Scientist: The target is an Escherichia coli sensor protein, or one domain of it: MLRQLSYSASHDALTHLANRASFEKQLRILLQTVNSTHQRHALVFIDLDRFKAVNDSAGHAAGDALLRELASLMLSMLRSSDVLARLGGDEFGLLLPDCNVESARFIATRIIQCRE

The starting nanobody, numbered sequentially along its chain, is: DVQLVESGGGLVNPGGSLRLSCAASGRTSRIIATGWFRQAPGKEREFVVAILRGLPVYDAVSLEGRFTISRDNAKNTVYLQINSLRPEDTAVYYCASRTALAGLDFGDESQYDYWGQGTLVTVSS

The predicted pose of the binder on its target:
């Protein structure tokens, strides 16, 4: 019996976001368009500096629930063309096709405010 | 407060090879990309190649099959292998790092937060 390998190979088991491998694959695709089309794309790396404190004080189940909730909230702020991935632990990556640095900073700021 | 130190430069004959190193120290966990730039005598500094968290980003012009970039995560060091050296490759080579939000134009010097002091490569003519 074949397993559904394509979903597990491309998605994070906890948050169901894209995983690191899928993120890197899509990043390579975007990089090719920068070289050939001069389209502007942006990249944001997000980490949760205080996440370890949540795990330590409230347990890993609470930390996992926080990650799922944050993933859902962040996705709600993004276009369907955007890529949000969990890269590991408490780190997320965000690819913003056709998005300049200033617009990306605005989006990143909204995400930071959402966490608070 | 990331510090970058280049090494590996020197005098080589045409057709030779060099491996340059960019050793990073300080808050290196926040480095998202490392780029190599070079400045030949009397010219403006130009982009050579970058690596984004282990993924090489090659400029088509700089990739005439002669430049290879790699990263050793354990040593926080990025390497630039230069093969088939030509007199036109004579330059001071700089590494630079980006530790925050970046556009995907890795040749844009304004997007790099930290710079090394450079290492001189001289290809005899």
């Amino acid at each position: 019996m074949l397993r559904q390998l394509s979903y597990s190979a491309s998605h994070d088991a906890l948050t169901h976001l894209a995983n690191r491998a899928s993120f890197e694959k899509q990043l390579r695709i975007l990089l090719q368009t920068v070289n050939s089309t001069h389209q502007r794309h942006a990249l944001v790396f997000i980490d949760l500096d205080r996440f370890k404190a949540v795990n330590d004080s409230a347990g890993h189940a609470a930390g996992d629930a926080l990650l799922r909730e944050l993933a859902s909230l962040m996705l709600s702020m993004l276009r369907s063309s955007d890529v949000l991935a969990r890269l590991g632990g408490d780190e997320f990556g965000l690819l913003l096709p056709d998005c300049n640095v200033e617009s990306a900073r605005f989006i990143a700021t909204r995400i930071i405010q959402c966490r608070e | 407060d990331v510090q970058l130190v280049e090494s590996g430069g020197g005098l080589v004959n045409p057709g030779g090879s060099l491996r340059l190193s960019c050793a990073a120290s300080g808050r290196t966990s926040r480095i998202i990309a490392t780029g190599w730039f070079r400045q030949a005598p009397g010219k403006e500094r130009e982009f050579v190649v970058a690596i984004l968290r282990g993924l090489p980003v090659y400029d088509a012009v700089s990739l005439e099959g002669r430049f290879t970039i790699s990263r050793d995560n354990a040593k926080n060091t990025v390497y630039l292998q230069i093969n088939s050296l030509r007199p036109e490759d004579t330059a001071v080579y700089y590494c630079a790092s980006r530790t925050a939000l970046a556009g995907l134009d890795f040749g844009d010097e304004s997007q790099y937060d930290y710079w090394g002091q450079g290492t001189l490569v001289t290809v005899s003519s």

Colleague: None of these binders has been made or assayed, so all structures and binding effects are predictions.

Scientist: The first candidate has L104->F in the binder's CDR3. What does the leucine touch?

Colleague: That is unknown, since the starting design has no reliable pose. The candidate is a poorer predicted binder and also lacks one, so contacts offer no explanation.

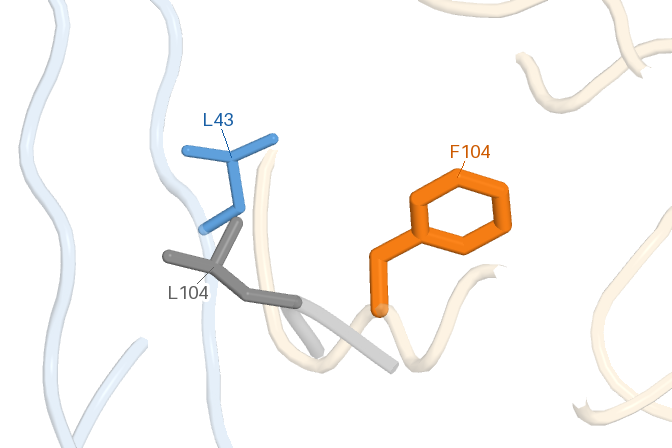
L104->F near target L43, with the old binder overlaid on the new pose, the old side chain gray, the new one orange and target residues blue. The close-ups each come from a single predicted structure, whose polar contacts are dashed; the description keeps to bonds found in a majority of the models.

Scientist: What about L55->N in CDR2 with G103->F in CDR3?

Colleague: Neither old residue has dependable contacts. Predicted affinity increases greatly, and this becomes the baseline. N55 makes no consistent contact, while F103 packs against target R40, A42, N100, V101 and A104. The ring plausibly anchors the loop, though this pair cannot separate the two effects.

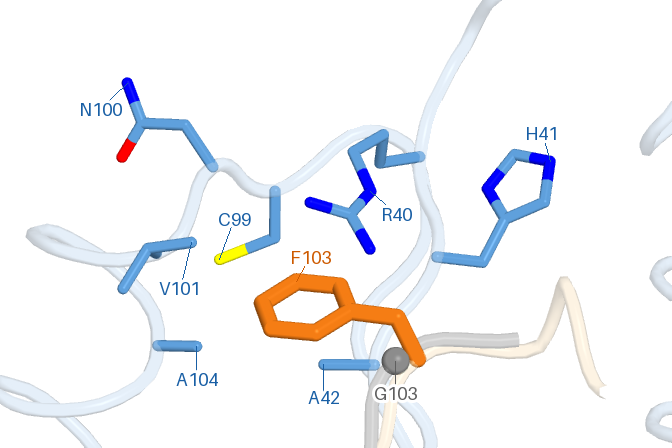
G103->F beside target R40, A42, N100, V101 and A104.

Scientist: On that baseline, Y58->D in CDR2 with L104->F?

Colleague: Y58 hydrogen-bonds to target N35. L104 nestles against target L27, L30, L31, H41 and L43 and makes a backbone hydrogen bond with H41. The pair is predicted to destabilize the complex severely, leaving no reliable pose. Losing the tyrosine or crowding the leucine's site could be responsible.

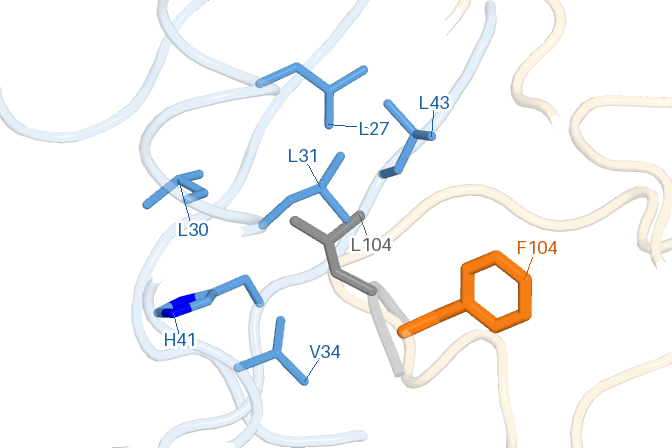
L104->F on the baseline pose, among target L27, L30, L31, H41 and L43.

Scientist: And G54->S in CDR2?

Colleague: The glycine only grazes target E24. Serine gives a better predicted binder and joins the baseline. It rests against target F45, so a small side chain probably adds contact that glycine cannot supply.

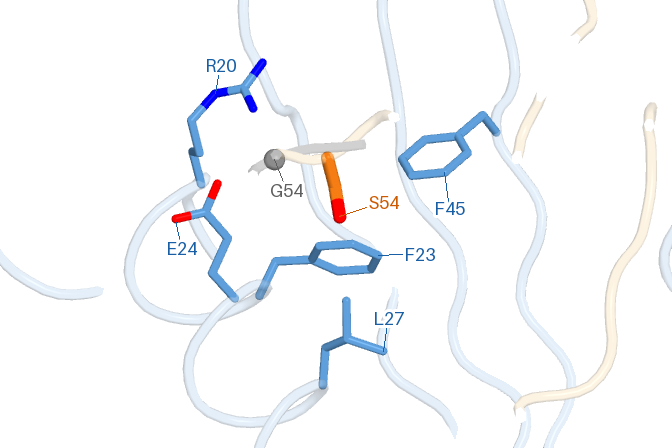
G54->S near target E24 and F45.

Scientist: Next door, what does N55->I do?

Colleague: The asparagine just brushes target E24. Predicted affinity decreases, so the baseline stands. I55 packs against target E24 and L27, and binder L52 reaches target L43, but binder I32 and P56 lose hold of target L43 and L27, respectively. In this setting, the rearrangement may cost more than it adds.

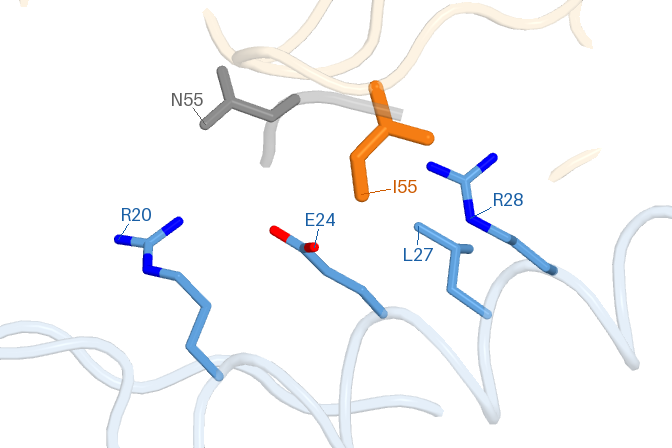
N55->I beside target E24 and L27.

Scientist: How about Y58->M?

Colleague: In the present baseline, Y58 leans on target L31. The substitution makes a much poorer predicted binder. Methionine still touches L31, so the contacts don't explain the drop.

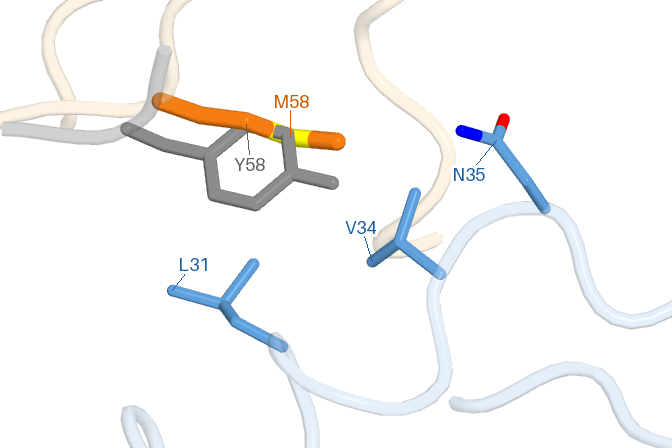
Y58->M near target L31, V34 and N35.

Scientist: Suppose R53->T, N55->I and Y58->M come together in CDR2.

Colleague: R53 lies against target F45 and forms salt bridges with target D47 and E91. N55 skims target E24, and Y58 meets target L31. The trio is predicted to destabilize the complex, though less than Y58->M alone.

T53 has no lasting contact, I55 packs on target F23 and F45, and M58 on target L27 and L31. Binder L52 gains target L43, binder F106 loses target L31, and binder R30 approaches the like-charged target R115. New hydrophobic packing may partly offset the missing salt bridges.

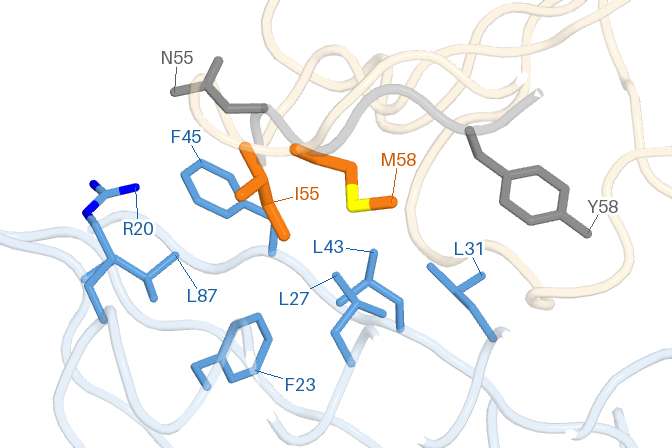
N55->I and Y58->M near target F23, L27, L31 and F45, with the old binder overlaid on the new pose.

Scientist: What if F103->G restores the original glycine?

Colleague: That removes the ring from target R40, A42, N100, V101 and A104. Predicted affinity decreases sharply, and the pose becomes uncertain. Because this substitution stands alone, it supports F103 as an anchor.

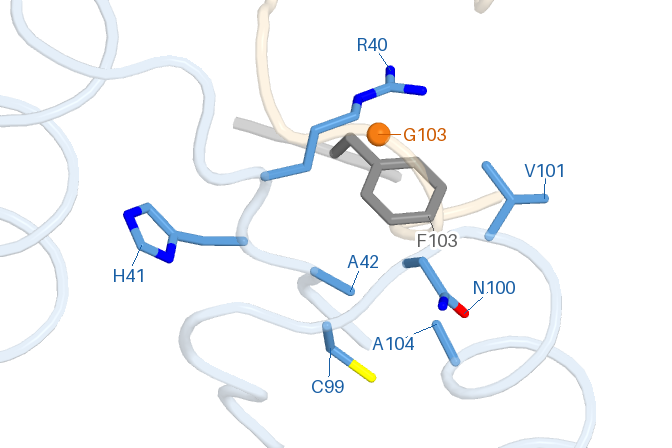
F103->G on the baseline pose, beside target R40, A42, N100, V101 and A104.

Scientist: And Y58->M together with F103->G?

Colleague: Y58 contacts target L31, and F103 occupies the patch around target A42 and V101. This is a far poorer predicted binder, with no trustworthy pose, consistent with each substitution's effect alone.

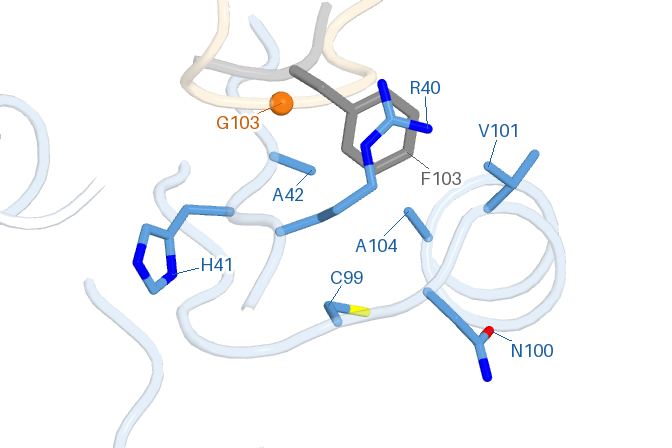
F103->G on the baseline pose, facing target R40, A42 and V101.

Scientist: What does R53->T do by itself?

Colleague: The arginine spans target F45, D47 and E91. Replacing it is predicted to destabilize the complex greatly, and no clear pose emerges. Threonine is short and neutral, so it presumably cannot serve those two carboxylates.

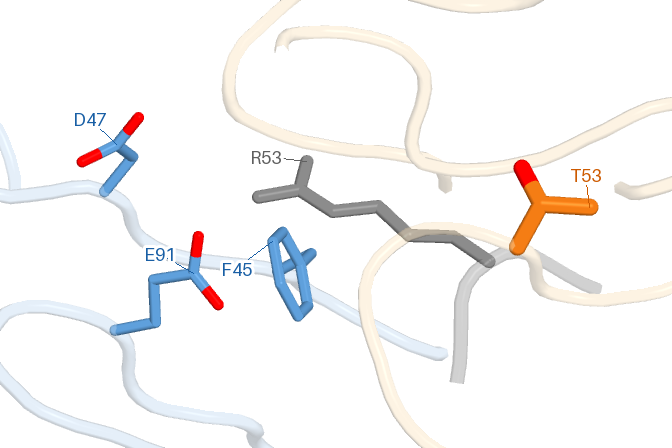
R53->T near target F45, D47 and E91.

Scientist: Then R53->T with A102->P in CDR3?

Colleague: R53 makes those same contacts, while A102 shares a backbone hydrogen bond with target L43, in a strand. Predicted affinity decreases steeply, with no settled pose. Proline lacks an amide hydrogen and could disrupt that pairing, but R53->T alone already causes a large drop.

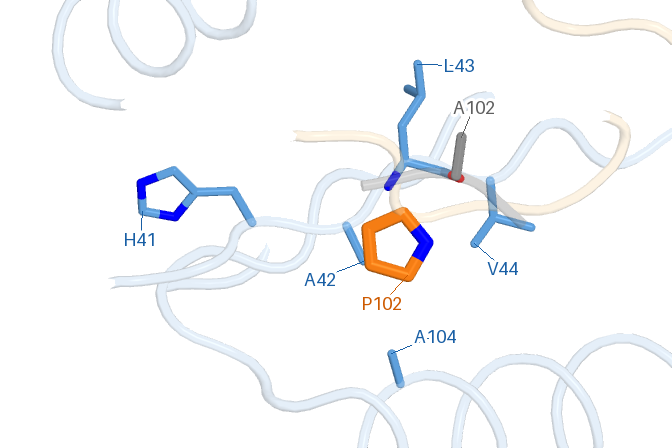
A102->P on the baseline pose, alongside target A42, L43 and V44.

Scientist: How does N55->I fare with F103->G?

Colleague: N55 hardly reaches target E24, whereas F103 covers the patch around target A42. The candidate is a much poorer predicted binder and has no dependable pose. Isoleucine evidently cannot make up for the missing ring.

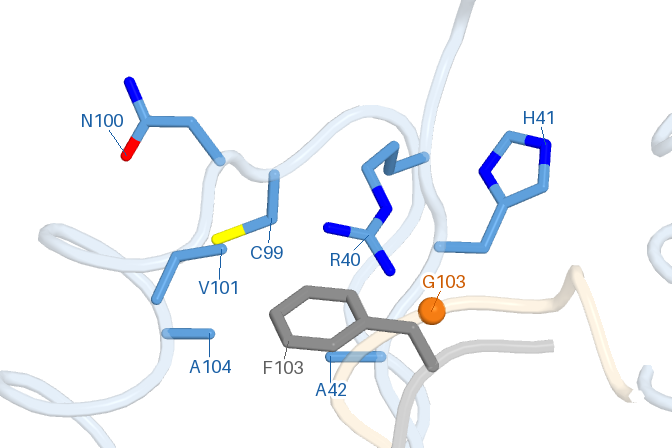
F103->G on the baseline pose, near target A42, N100 and V101.

Scientist: Consider R53->V, N55->D and L104->K.

Colleague: R53 pairs with target D47 and E91, N55 grazes target E24, and L104 sits among the target's leucines. The set is predicted to destabilize the complex heavily, leaving the pose unresolved. It removes salt bridges, puts an acid near E24 and brings charge to a hydrophobic site, and any of these might contribute.

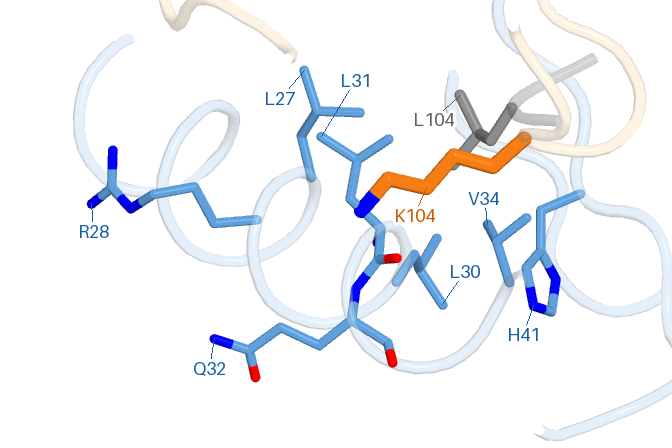
L104->K on the baseline pose, near target L27, L30, L31 and H41.

Scientist: What about R53->Y, L104->V and D105->E?

Colleague: R53 and L104 have the contacts just described, and D105, in CDR3, forms a salt bridge with target R40. Predicted affinity decreases greatly, and the pose is unreliable. Tyrosine lacks the positive charge, valine has less reach and glutamate shifts the carboxylate, but their effects can't be separated.

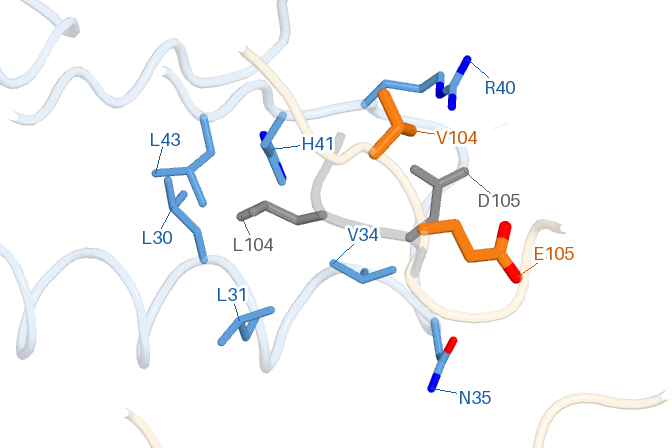
L104->V and D105->E on the baseline pose, near target L30, L31, R40 and L43.

Scientist: And L104->F alone, on the current baseline?

Colleague: The leucine fits against target L27, L30, L31, H41 and L43. Phenylalanine yields a far poorer predicted binder without a credible pose. Both are hydrophobic, so shape probably matters: the rigid ring may not fit.

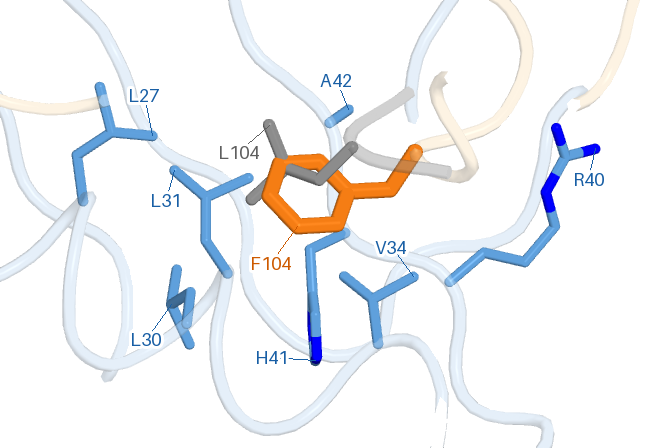
L104->F on the baseline pose, beside target L27, L30, L31 and H41.

Scientist: What happens with L104->K alone?

Colleague: It replaces the same leucine in that largely nonpolar site. Lysine is predicted to destabilize the complex severely, and no firm pose remains. Burying its charge among leucines is likely costly.

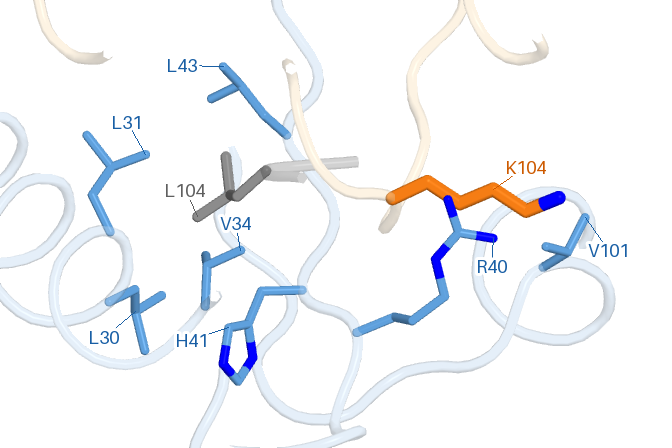
L104->K on the baseline pose, beside target L30, L31, H41 and L43.

Scientist: And F103->L?

Colleague: The ring touches target R40, A42, N100, V101 and A104. Predicted affinity decreases by a wide margin. Leucine keeps only A42 and V101, and binder D105 loses its salt bridge to target R40, although binder Y58 gains a hydrogen bond to target N35. Leucine seems too small to cover the patch.

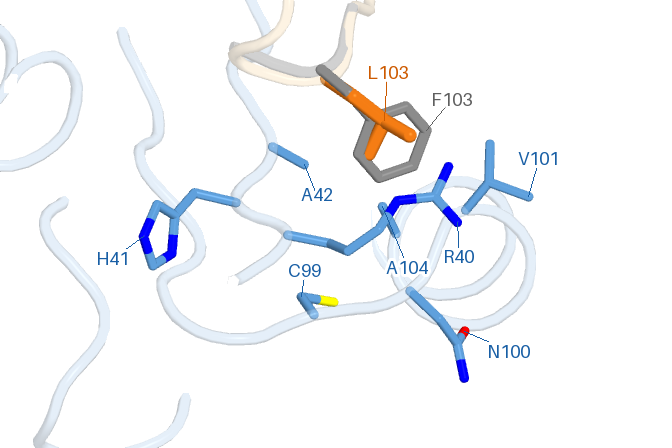
F103->L among target R40, A42, N100, V101 and A104.

Scientist: What about N55->I with A102->L and F106->L in CDR3?

Colleague: N55 brushes target E24, A102 pairs through its backbone with target L43, and F106 rests on target L31. This candidate is a better predicted binder and becomes the baseline.

I55 packs against target F23, E24 and L27, while L102 and L106 preserve their predecessors' contacts. Binder L52 gains target L43, binder V57 gains target L31, and binder S54 trades target F45 for a hydrogen bond to target R20. Binder I32 loses target L43 and F45. Since N55->I alone lowers predicted affinity, the CDR3 substitutions may help CDR2 settle differently, but none can be credited individually.

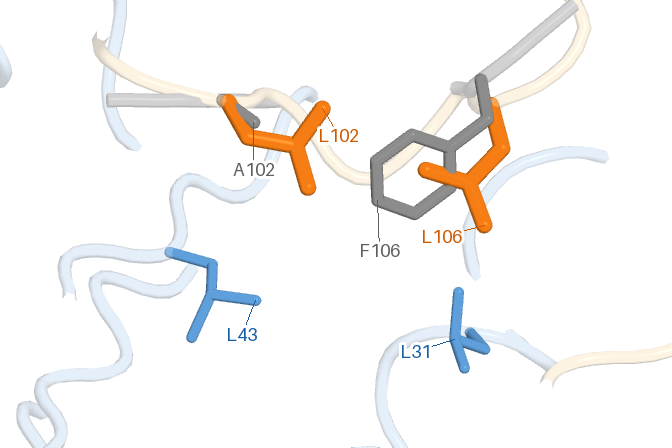
A102->L and F106->L near target L43 and L31.

Scientist: Which design is best overall?

Colleague: That one, carrying G54->S, L55->I, A102->L, G103->F and F106->L relative to the start. It is a far better predicted binder, with a moderately confident interface. Its sequence is: DVQLVESGGGLVNPGGSLRLSCAASGRTSRIIATGWFRQAPGKEREFVVAILRSIPVYDAVSLEGRFTISRDNAKNTVYLQINSLRPEDTAVYYCASRTALLFLDLGDESQYDYWGQGTLVTVSS

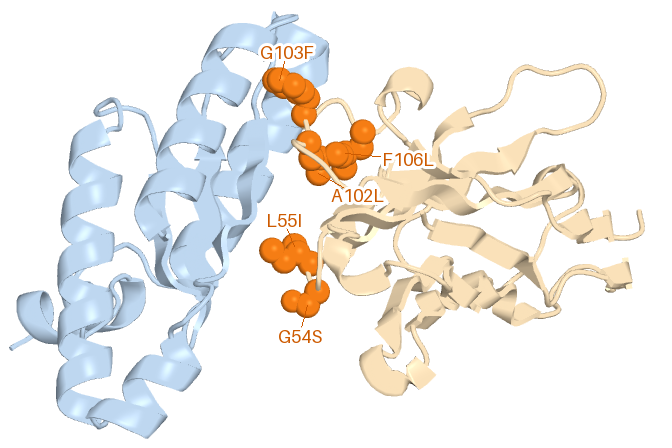
The whole final complex, with the target pale blue, the binder pale orange and side chains that differ from the start as orange spheres.

Scientist: So what does this target want from a binder?

Colleague: In CDR3, the predictions favor an aromatic F103 over target A42 and V101, and an aliphatic L104 against target L27, L30, L31 and L43. Binder positions 102 and 104 make backbone hydrogen bonds to target L43 and H41, while acidic D105 and D108 meet target R40.

In CDR2, they favor a long, positive R53 for target D47 and E91, a small S54, and keeping Y58. Binder L52, I55 and V57 add hydrophobic packing, although I55 is favored only alongside the two CDR3 leucine substitutions.

They argue against shrinking F103, putting a ring or a charge at 104, removing R53's charge or replacing Y58 with methionine. Proline at 102 looks risky on chemical grounds, but it never appears alone.